The target is a bacterial DUF4280 domain-containing protein.

Target sequence: MGKNNEFVIDGATIKCSMGDKSASLKVTSNFSVYIKNKRVATALDCTNVNMMPPLVTFGTCKPYKAVPPPGCLCTFIPTGPWRGTYAKKTIGGKKVLIGSSYLICPRAAGKISITKTGQ

Starting minibinder sequence: SDEELRAFAEELARHFSLEAGLRLLRRIERNIRRQYRMLRRFAKGGDSKELEAIFAKAFRQIRRLKRLLLEAHRRKARRAQ

Here is the predicted structure of the unmutated complex.
Amino acid sequence: MGKNNEFVIDGATIKCSMGDKSASLKVTSNFSVYIKNKRVATALDCTNVNMMPPLVTFGTCKPYKAVPPPGCLCTFIPTGPWRGTYAKKTIGGKKVLIGSSYLICPRAAGKISITKTGQ
Amino acid sequence: SDEELRAFAEELARHFSLEAGLRLLRRIERNIRRQYRMLRRFAKGGDSKELEAIFAKAFRQIRRLKRLLLEAHRRKARRAQ
Repeated sequence: MGKNNEFVIDGATIKCSMGDKSASLKVTSNFSVYIKNKRVATALDCTNVNMMPPLVTFGTCKPYKAVPPPGCLCTFIPTGPWRGTYAKKTIGGKKVLIGSSYLICPRAAGKISITKTGQ
Repeated sequence: SDEELRAFAEELARHFSLEAGLRLLRRIERNIRRQYRMLRRFAKGGDSKELEAIFAKAFRQIRRLKRLLLEAHRRKARRAQ
């Protein structure tokens, strides 16, 4: 199973195209469906509770690195569900994440992508 | 952990004015509350208790961060006198 089509689970690694640090995904939207003893992520795992760390998530923001702190720091606050989810599978009406799923940061237009699905 | 919250609050106070720091925490709180309300509509059976516990903890941590941020800025104000 290829990474892009692989389901994403609790502890997945995420990265912003404009950041300099990776972060982890914490699943809070699904408590019943597991792969490898980890909960499967859904499109609603998309708030600061789901980002580890929940603040300054991706470190320094590349377009703003010359700005003095706090202006250079990541201020990502996710506002929408994950996009690019698996088209035909839901868990309790929620779309399931796959390795190609992503979010967009409105501040820097950074793409938040999954670099390791946790599997 | 409480130690991590204190360290984070001190970092916020170093880089943000009190107003800007509180504004950031309020935006995060509002975002988390919106998602809790959405997820609650999907949670049936025993899942709703677990969901409630996770989000209640998150809201307690945000309240704690707001208090710690205020304390950190009060210390800065006293040193400036």

Nothing here was measured: every structure and outcome is a prediction.

Round 1 makes the binder mutations Leu24→Ser + Asp47→Asn + Phe55→Gly, which are computed to be unfavorable. Neither this variant nor the starting design docks reliably, so contacts cannot explain the result. The starting design remains the baseline, the design to beat.

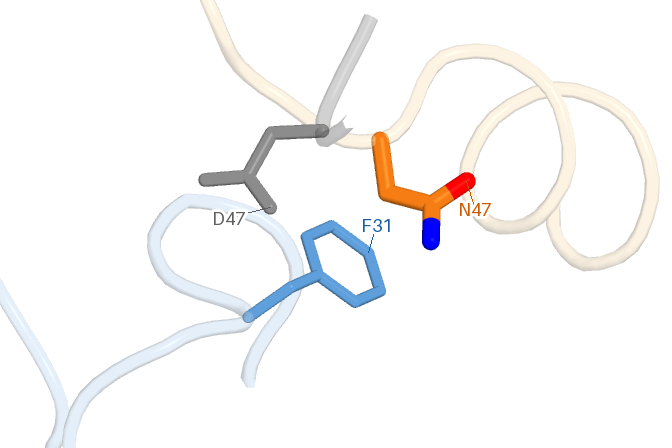
Asp47→Asn near target Phe31, with the old side chain in gray, the new one in orange and the target in blue. Only one of the repeated predictions is pictured each time, with dashes for its possible hydrogen bonds; some don't hold up in repeat predictions, and the text doesn't count them.

In round 2, Ile32→Phe + Ala58→Val is also computed to be unfavorable. Both mutations add bulk, in helices 2 and 3 respectively, but there is still no trustworthy pose to interpret.

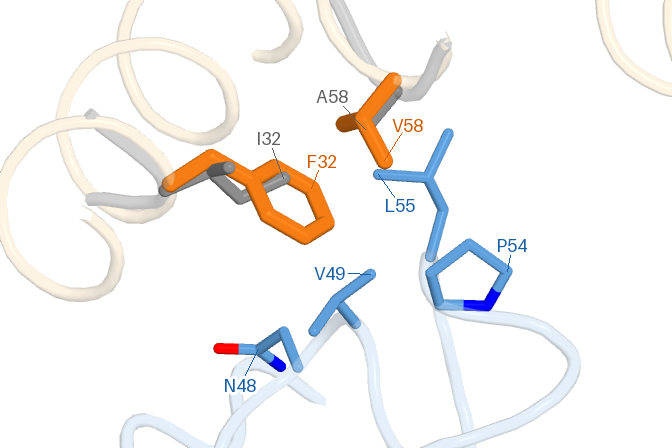
Ile32→Phe + Ala58→Val with target Asn48, Val49, Pro54 and Leu55, the old binder overlaid on the new pose.

Round 3 tries Phe42→Trp + Glu50→Asp, with an unfavorable prediction. The larger ring and shorter acid leave the binder's placement unresolved.

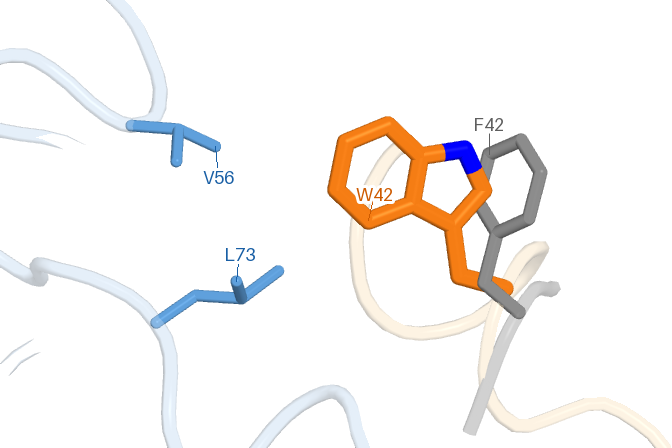
Phe42→Trp with target Val56 and Leu73, the old binder overlaid on the new pose.

Gln35→Phe, in round 4, is computed to be neutral. Trading an amide for a ring in helix 2 yields no dependable pose, and the baseline stays.

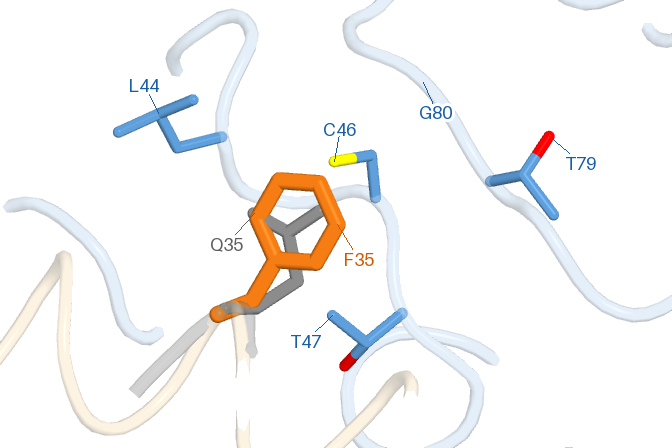
Gln35→Phe near target Leu44, Cys46 and Thr47.

Round 5, Ser48→Arg, makes little computed difference. Docking remains uncertain with this extra positive charge in helix 3, and the mutation is dropped.

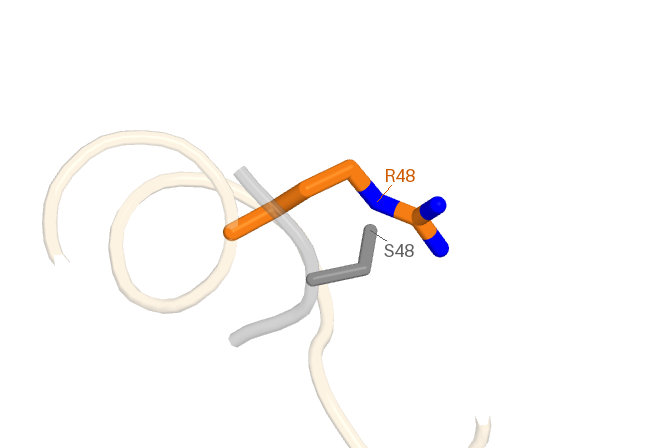
Ser48→Arg, with no target residue near enough to show.

Round 6 tests Ile32→Ala, which is computed to be favorable and becomes the baseline. The binder now has a well-defined pose, with Ala32 in helix 2 just grazing target Val49. A small side chain may let the helix settle against the target, which would also fit the poor showing of the pair containing Phe32.

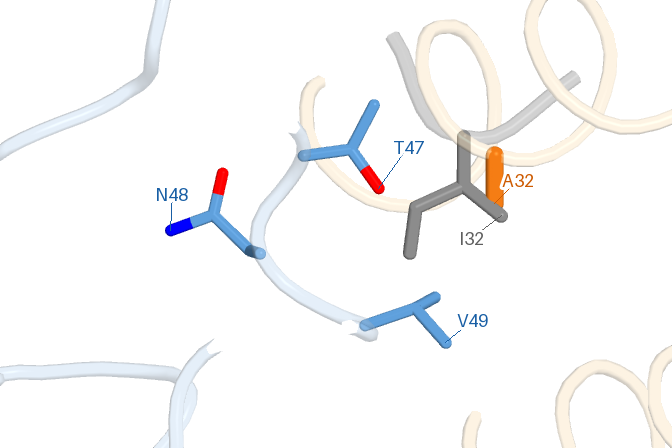
Ile32→Ala beside target Thr47, Asn48 and Val49.

In round 7, Glu4→Arg + Phe42→Glu is computed to be strongly favorable, and both are carried forward. In helix 1, Glu4 had no lasting partner, whereas Arg4 lies against target Pro53, Leu55 and Val56. In helix 2, Phe42 rested on target Leu44, Gly93 and Lys94, and Glu42 instead forms a salt bridge with that lysine.

The pose also shifts. Binder Phe8 gains target Val56 and Thr75, and binder Glu11 gains target Cys72, while binder Leu12 and His15 lose contacts. Neither mutation can be credited alone.

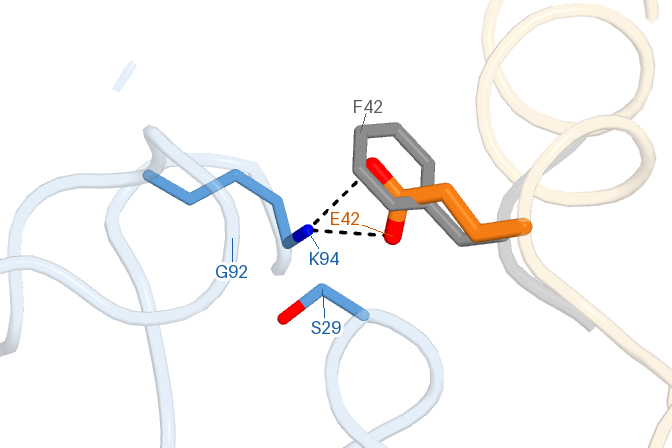
Phe42→Glu with target Ser29, Gly92 and Lys94, the old binder overlaid on the new pose.

Round 8 brings Arg4→Met + Phe16→Trp, and the prediction is strongly unfavorable. Met4 gives up the arginine's packing, and loop residue 16 moves from target Arg107 to Pro70. Binder Glu11 also loses its hydrogen bond to the backbone of target Leu73, and binder Phe8 leaves target Val56. Helix 1 appears to loosen, though either mutation could be responsible.

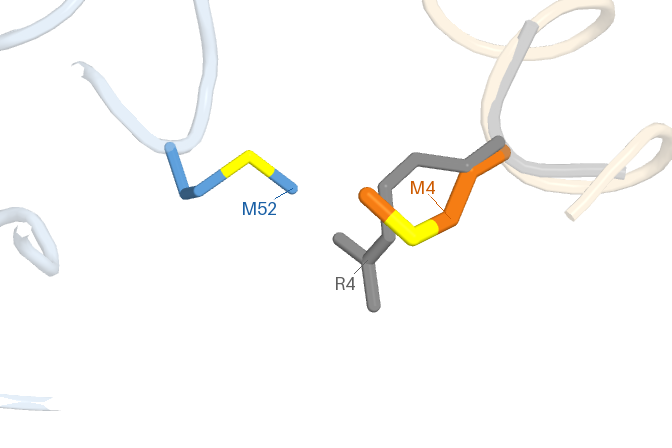
Arg4→Met near target Met52, the old binder overlaid on the new pose.

Round 9 combines Phe8→Leu + Glu11→Tyr + Ile54→Glu, a set computed to be favorable and adopted as the baseline. Leu8 meets target Pro54, where Phe8 covered target Leu55, Val56 and Thr75. Tyr11 forgoes the glutamate's backbone hydrogen bond and lies against target Val56 and Leu73, nonpolar partners suited to a ring. In helix 3, Ile54 merely touched target Lys26, but Glu54 pairs with its charge and also reaches target Thr28 and Phe31.

The binder shifts again. Its Leu12 regains target Leu55 and its His15 regains target Pro69 and Leu73, while its Arg4 loses its packing. The gain belongs to the three mutations together.

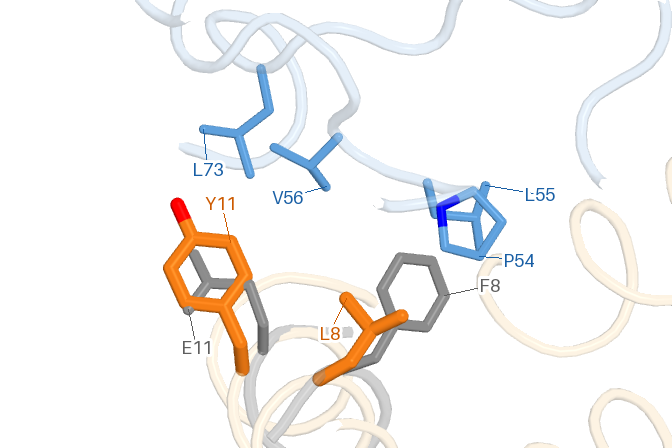
Glu11→Tyr + Phe8→Leu with target Pro54, Leu55, Val56 and Leu73, the old binder overlaid on the new pose.

For round 10, Leu8→Phe + Phe55→Tyr is computed to be neutral and is not kept. Phe8 touches target Leu55 as well as Pro54. Binder Tyr55 keeps the packing against target Thr28, adds a hydrogen bond to it and reaches target Val49. Binder Tyr11 loses target Leu73, however, which may offset these additions.

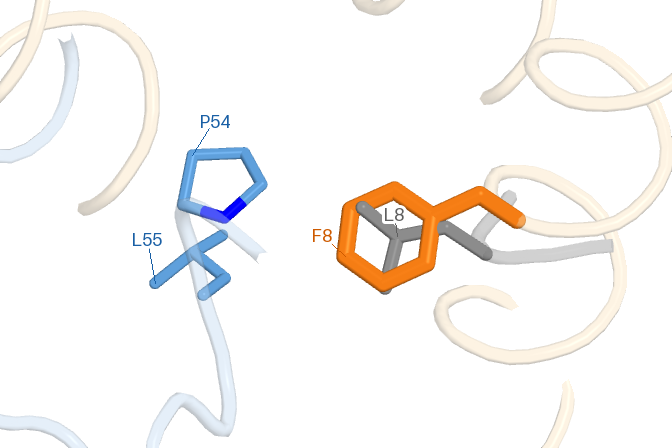
Leu8→Phe beside target Pro54 and Leu55.

Round 11, Tyr11→Ala + Leu24→His + Phe55→Tyr, gives an unfavorable prediction. Ala11 no longer reaches target Val56 and Leu73, and binder Phe16 loses target Thr75. His24 keeps the leucine's contact with target Leu55 and adds Thr75 and Ile77, while Tyr55 behaves as before. Since Tyr55 was part of a neutral pair, the likelier costs are the missing ring at 11 or a polar histidine against nonpolar surface.

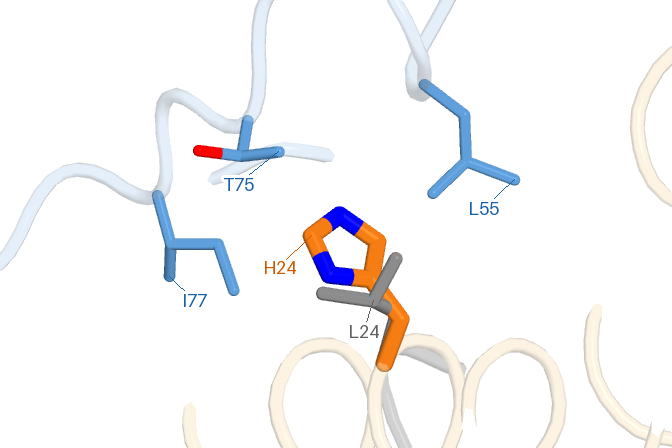
Leu24→His with target Leu55, Thr75 and Ile77.

In round 12, Gln35→Asn + Ala58→Gly is computed to be unfavorable. Binder Gln35 hydrogen-bonds to target Thr47, Asn50 and the Leu44 backbone. Asparagine, one carbon shorter, still touches Thr47 but keeps only the backbone bond. Gly58 scarcely reaches target Val49, where the alanine's methyl group sat, and glycine may also destabilize helix 3. A new contact between binder Ile28 and target Ile77 apparently does not compensate, nor does separating binder Lys57 from target Lys26.

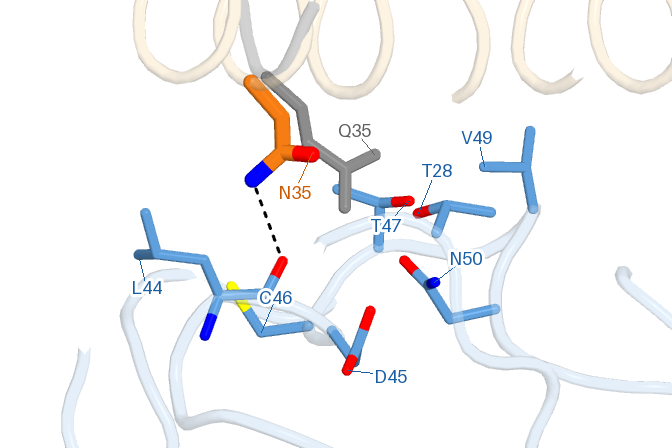
Gln35→Asn among target Leu44, Thr47 and Asn50.

Glu42→Gln, in round 13, is computed to change little, so Glu42 stays. In the current pose the glutamate only skims target Gly92, with no salt bridge, and glutamine makes similarly faint contact with target Leu44, Gly92 and Lys94. A charge that had a partner in an earlier pose now seems dispensable.

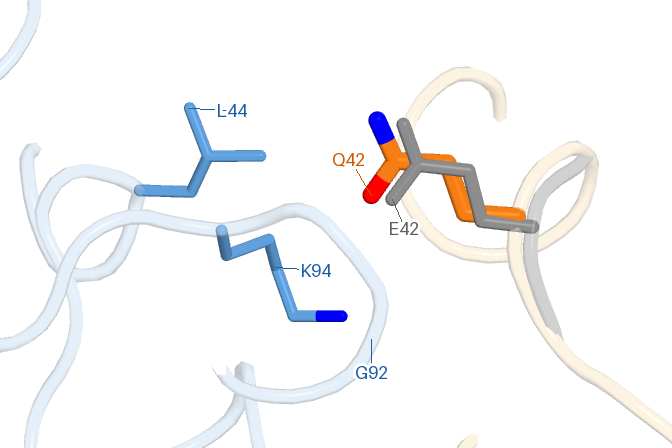
Glu42→Gln near target Leu44, Gly92 and Lys94.

Round 14 makes the single mutation Phe16→Gly, computed to be strongly unfavorable. The binder's ring nestled against target Pro70, Leu73 and Thr75, and without it the binder can no longer be placed reliably. Phe16 probably acts as an anchor, although added loop flexibility from glycine could contribute.

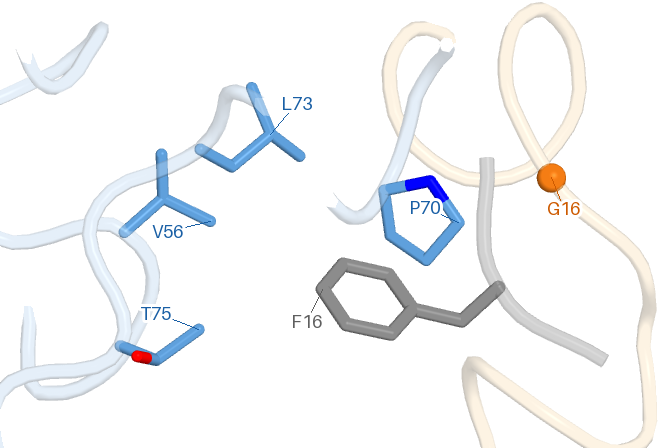
Phe16→Gly with target Val56, Pro70, Leu73 and Thr75.

With Gln35→Tyr + Ala58→Met in round 15, the prediction is strongly unfavorable. Tyr35 hydrogen-bonds to target Thr28, Asn50 and the Leu44 backbone, though no longer to Thr47, and Met58 still meets target Val49. Farther away, binder Leu8, Phe16 and Arg27 lose target Pro54, Thr75 and Ile77, respectively. The larger side chains may prop the interface open despite their local contacts.

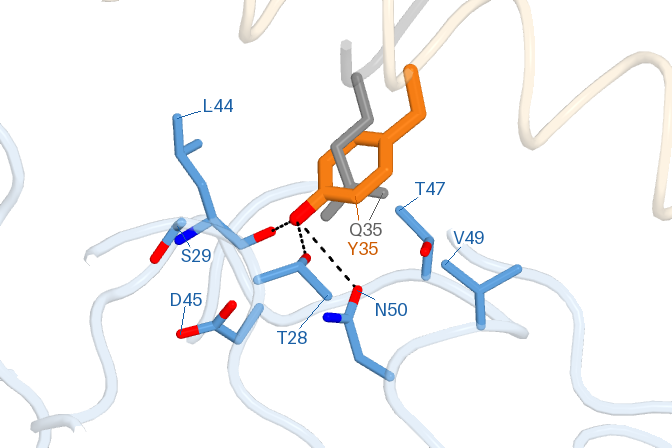
Gln35→Tyr among target Thr28, Leu44, Thr47, Val49 and Asn50.

Round 16 alters helix 3 with Glu50→Gly + Leu51→Val + Glu54→Leu, computed to be highly unfavorable. All three original residues leaned on target Phe31. Val51 and Leu54 still do, but Gly50 hardly reaches it, and leucine cannot form the salt bridge to target Lys26. Binder His15, Phe16 and Leu39 also lose contacts. Both the missing charge pair and the poorer helix-forming tendency of glycine and valine are plausible causes.

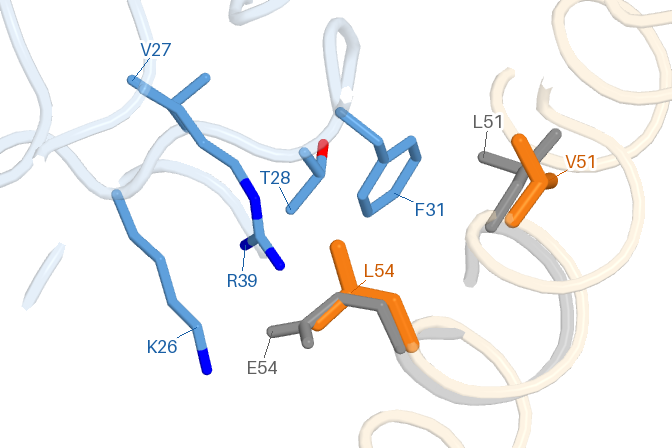
Glu54→Leu + Leu51→Val with target Lys26, Thr28 and Phe31.

In round 17, Leu24→His + Asn31→Pro + Lys44→Arg is computed to be strongly unfavorable. His24 loses the leucine's hold on target Leu55. Pro31 sits against target Pro78, which Asn31 only brushed, and binder position 44 has no steady partner either way. The pose shifts, and binder Leu8 and Tyr11 lose their packing, although binder Glu50 gains a salt bridge to target Arg39. Proline may distort helix 2, but its effect is not isolated.

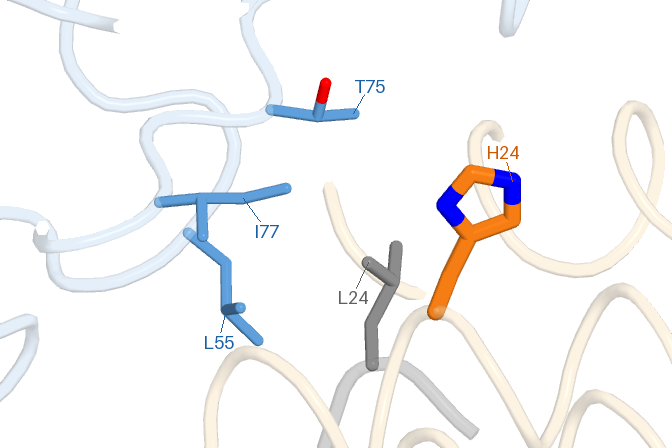
Leu24→His shown with target Leu55, Thr75 and Ile77.

The best design overall is the round 9 baseline, carrying Glu4→Arg + Phe8→Leu + Glu11→Tyr + Ile32→Ala + Phe42→Glu + Ile54→Glu. It is computed to be far more favorable than the start, with a well-defined interface.

Final sequence: SDERLRALAEYLARHFSLEAGLRLLRRIERNARRQYRMLRREAKGGDSKELEAEFAKAFRQIRRLKRLLLEAHRRKARRAQ

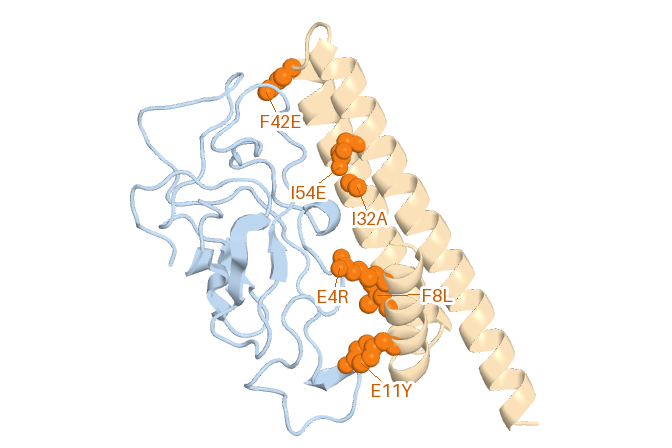
The final complex, with the target in pale blue, the binder in pale orange and side chains that differ from the start as orange spheres.

The predictions favor a binder that covers the target's nonpolar Pro54, Leu55, Val56, Pro69, Pro70 and Leu73. Binder Leu8, Leu12, Leu24, Leu25 and Ile28 supply aliphatic packing, while Tyr11, His15 and Phe16 supply rings, with the clearest evidence for Phe16. Near target Val49, they favor alanine at binder positions 32 and 58, and a glutamine at 35 long enough to bond with target Thr47, Asn50 and the Leu44 backbone. In helix 3, they favor Glu50 and Leu51 against target Phe31, and an acid at 54 facing target Lys26. Binder position 42 accepts either glutamate or glutamine.

They argue against stripping away the ring at 16. Less certainly, because these mutations came in groups, they also argue against shrinking or enlarging residues 35 and 58, putting histidine at 24, removing the ring at 11 or the acid at 54, and placing glycine or proline within the contacting helices.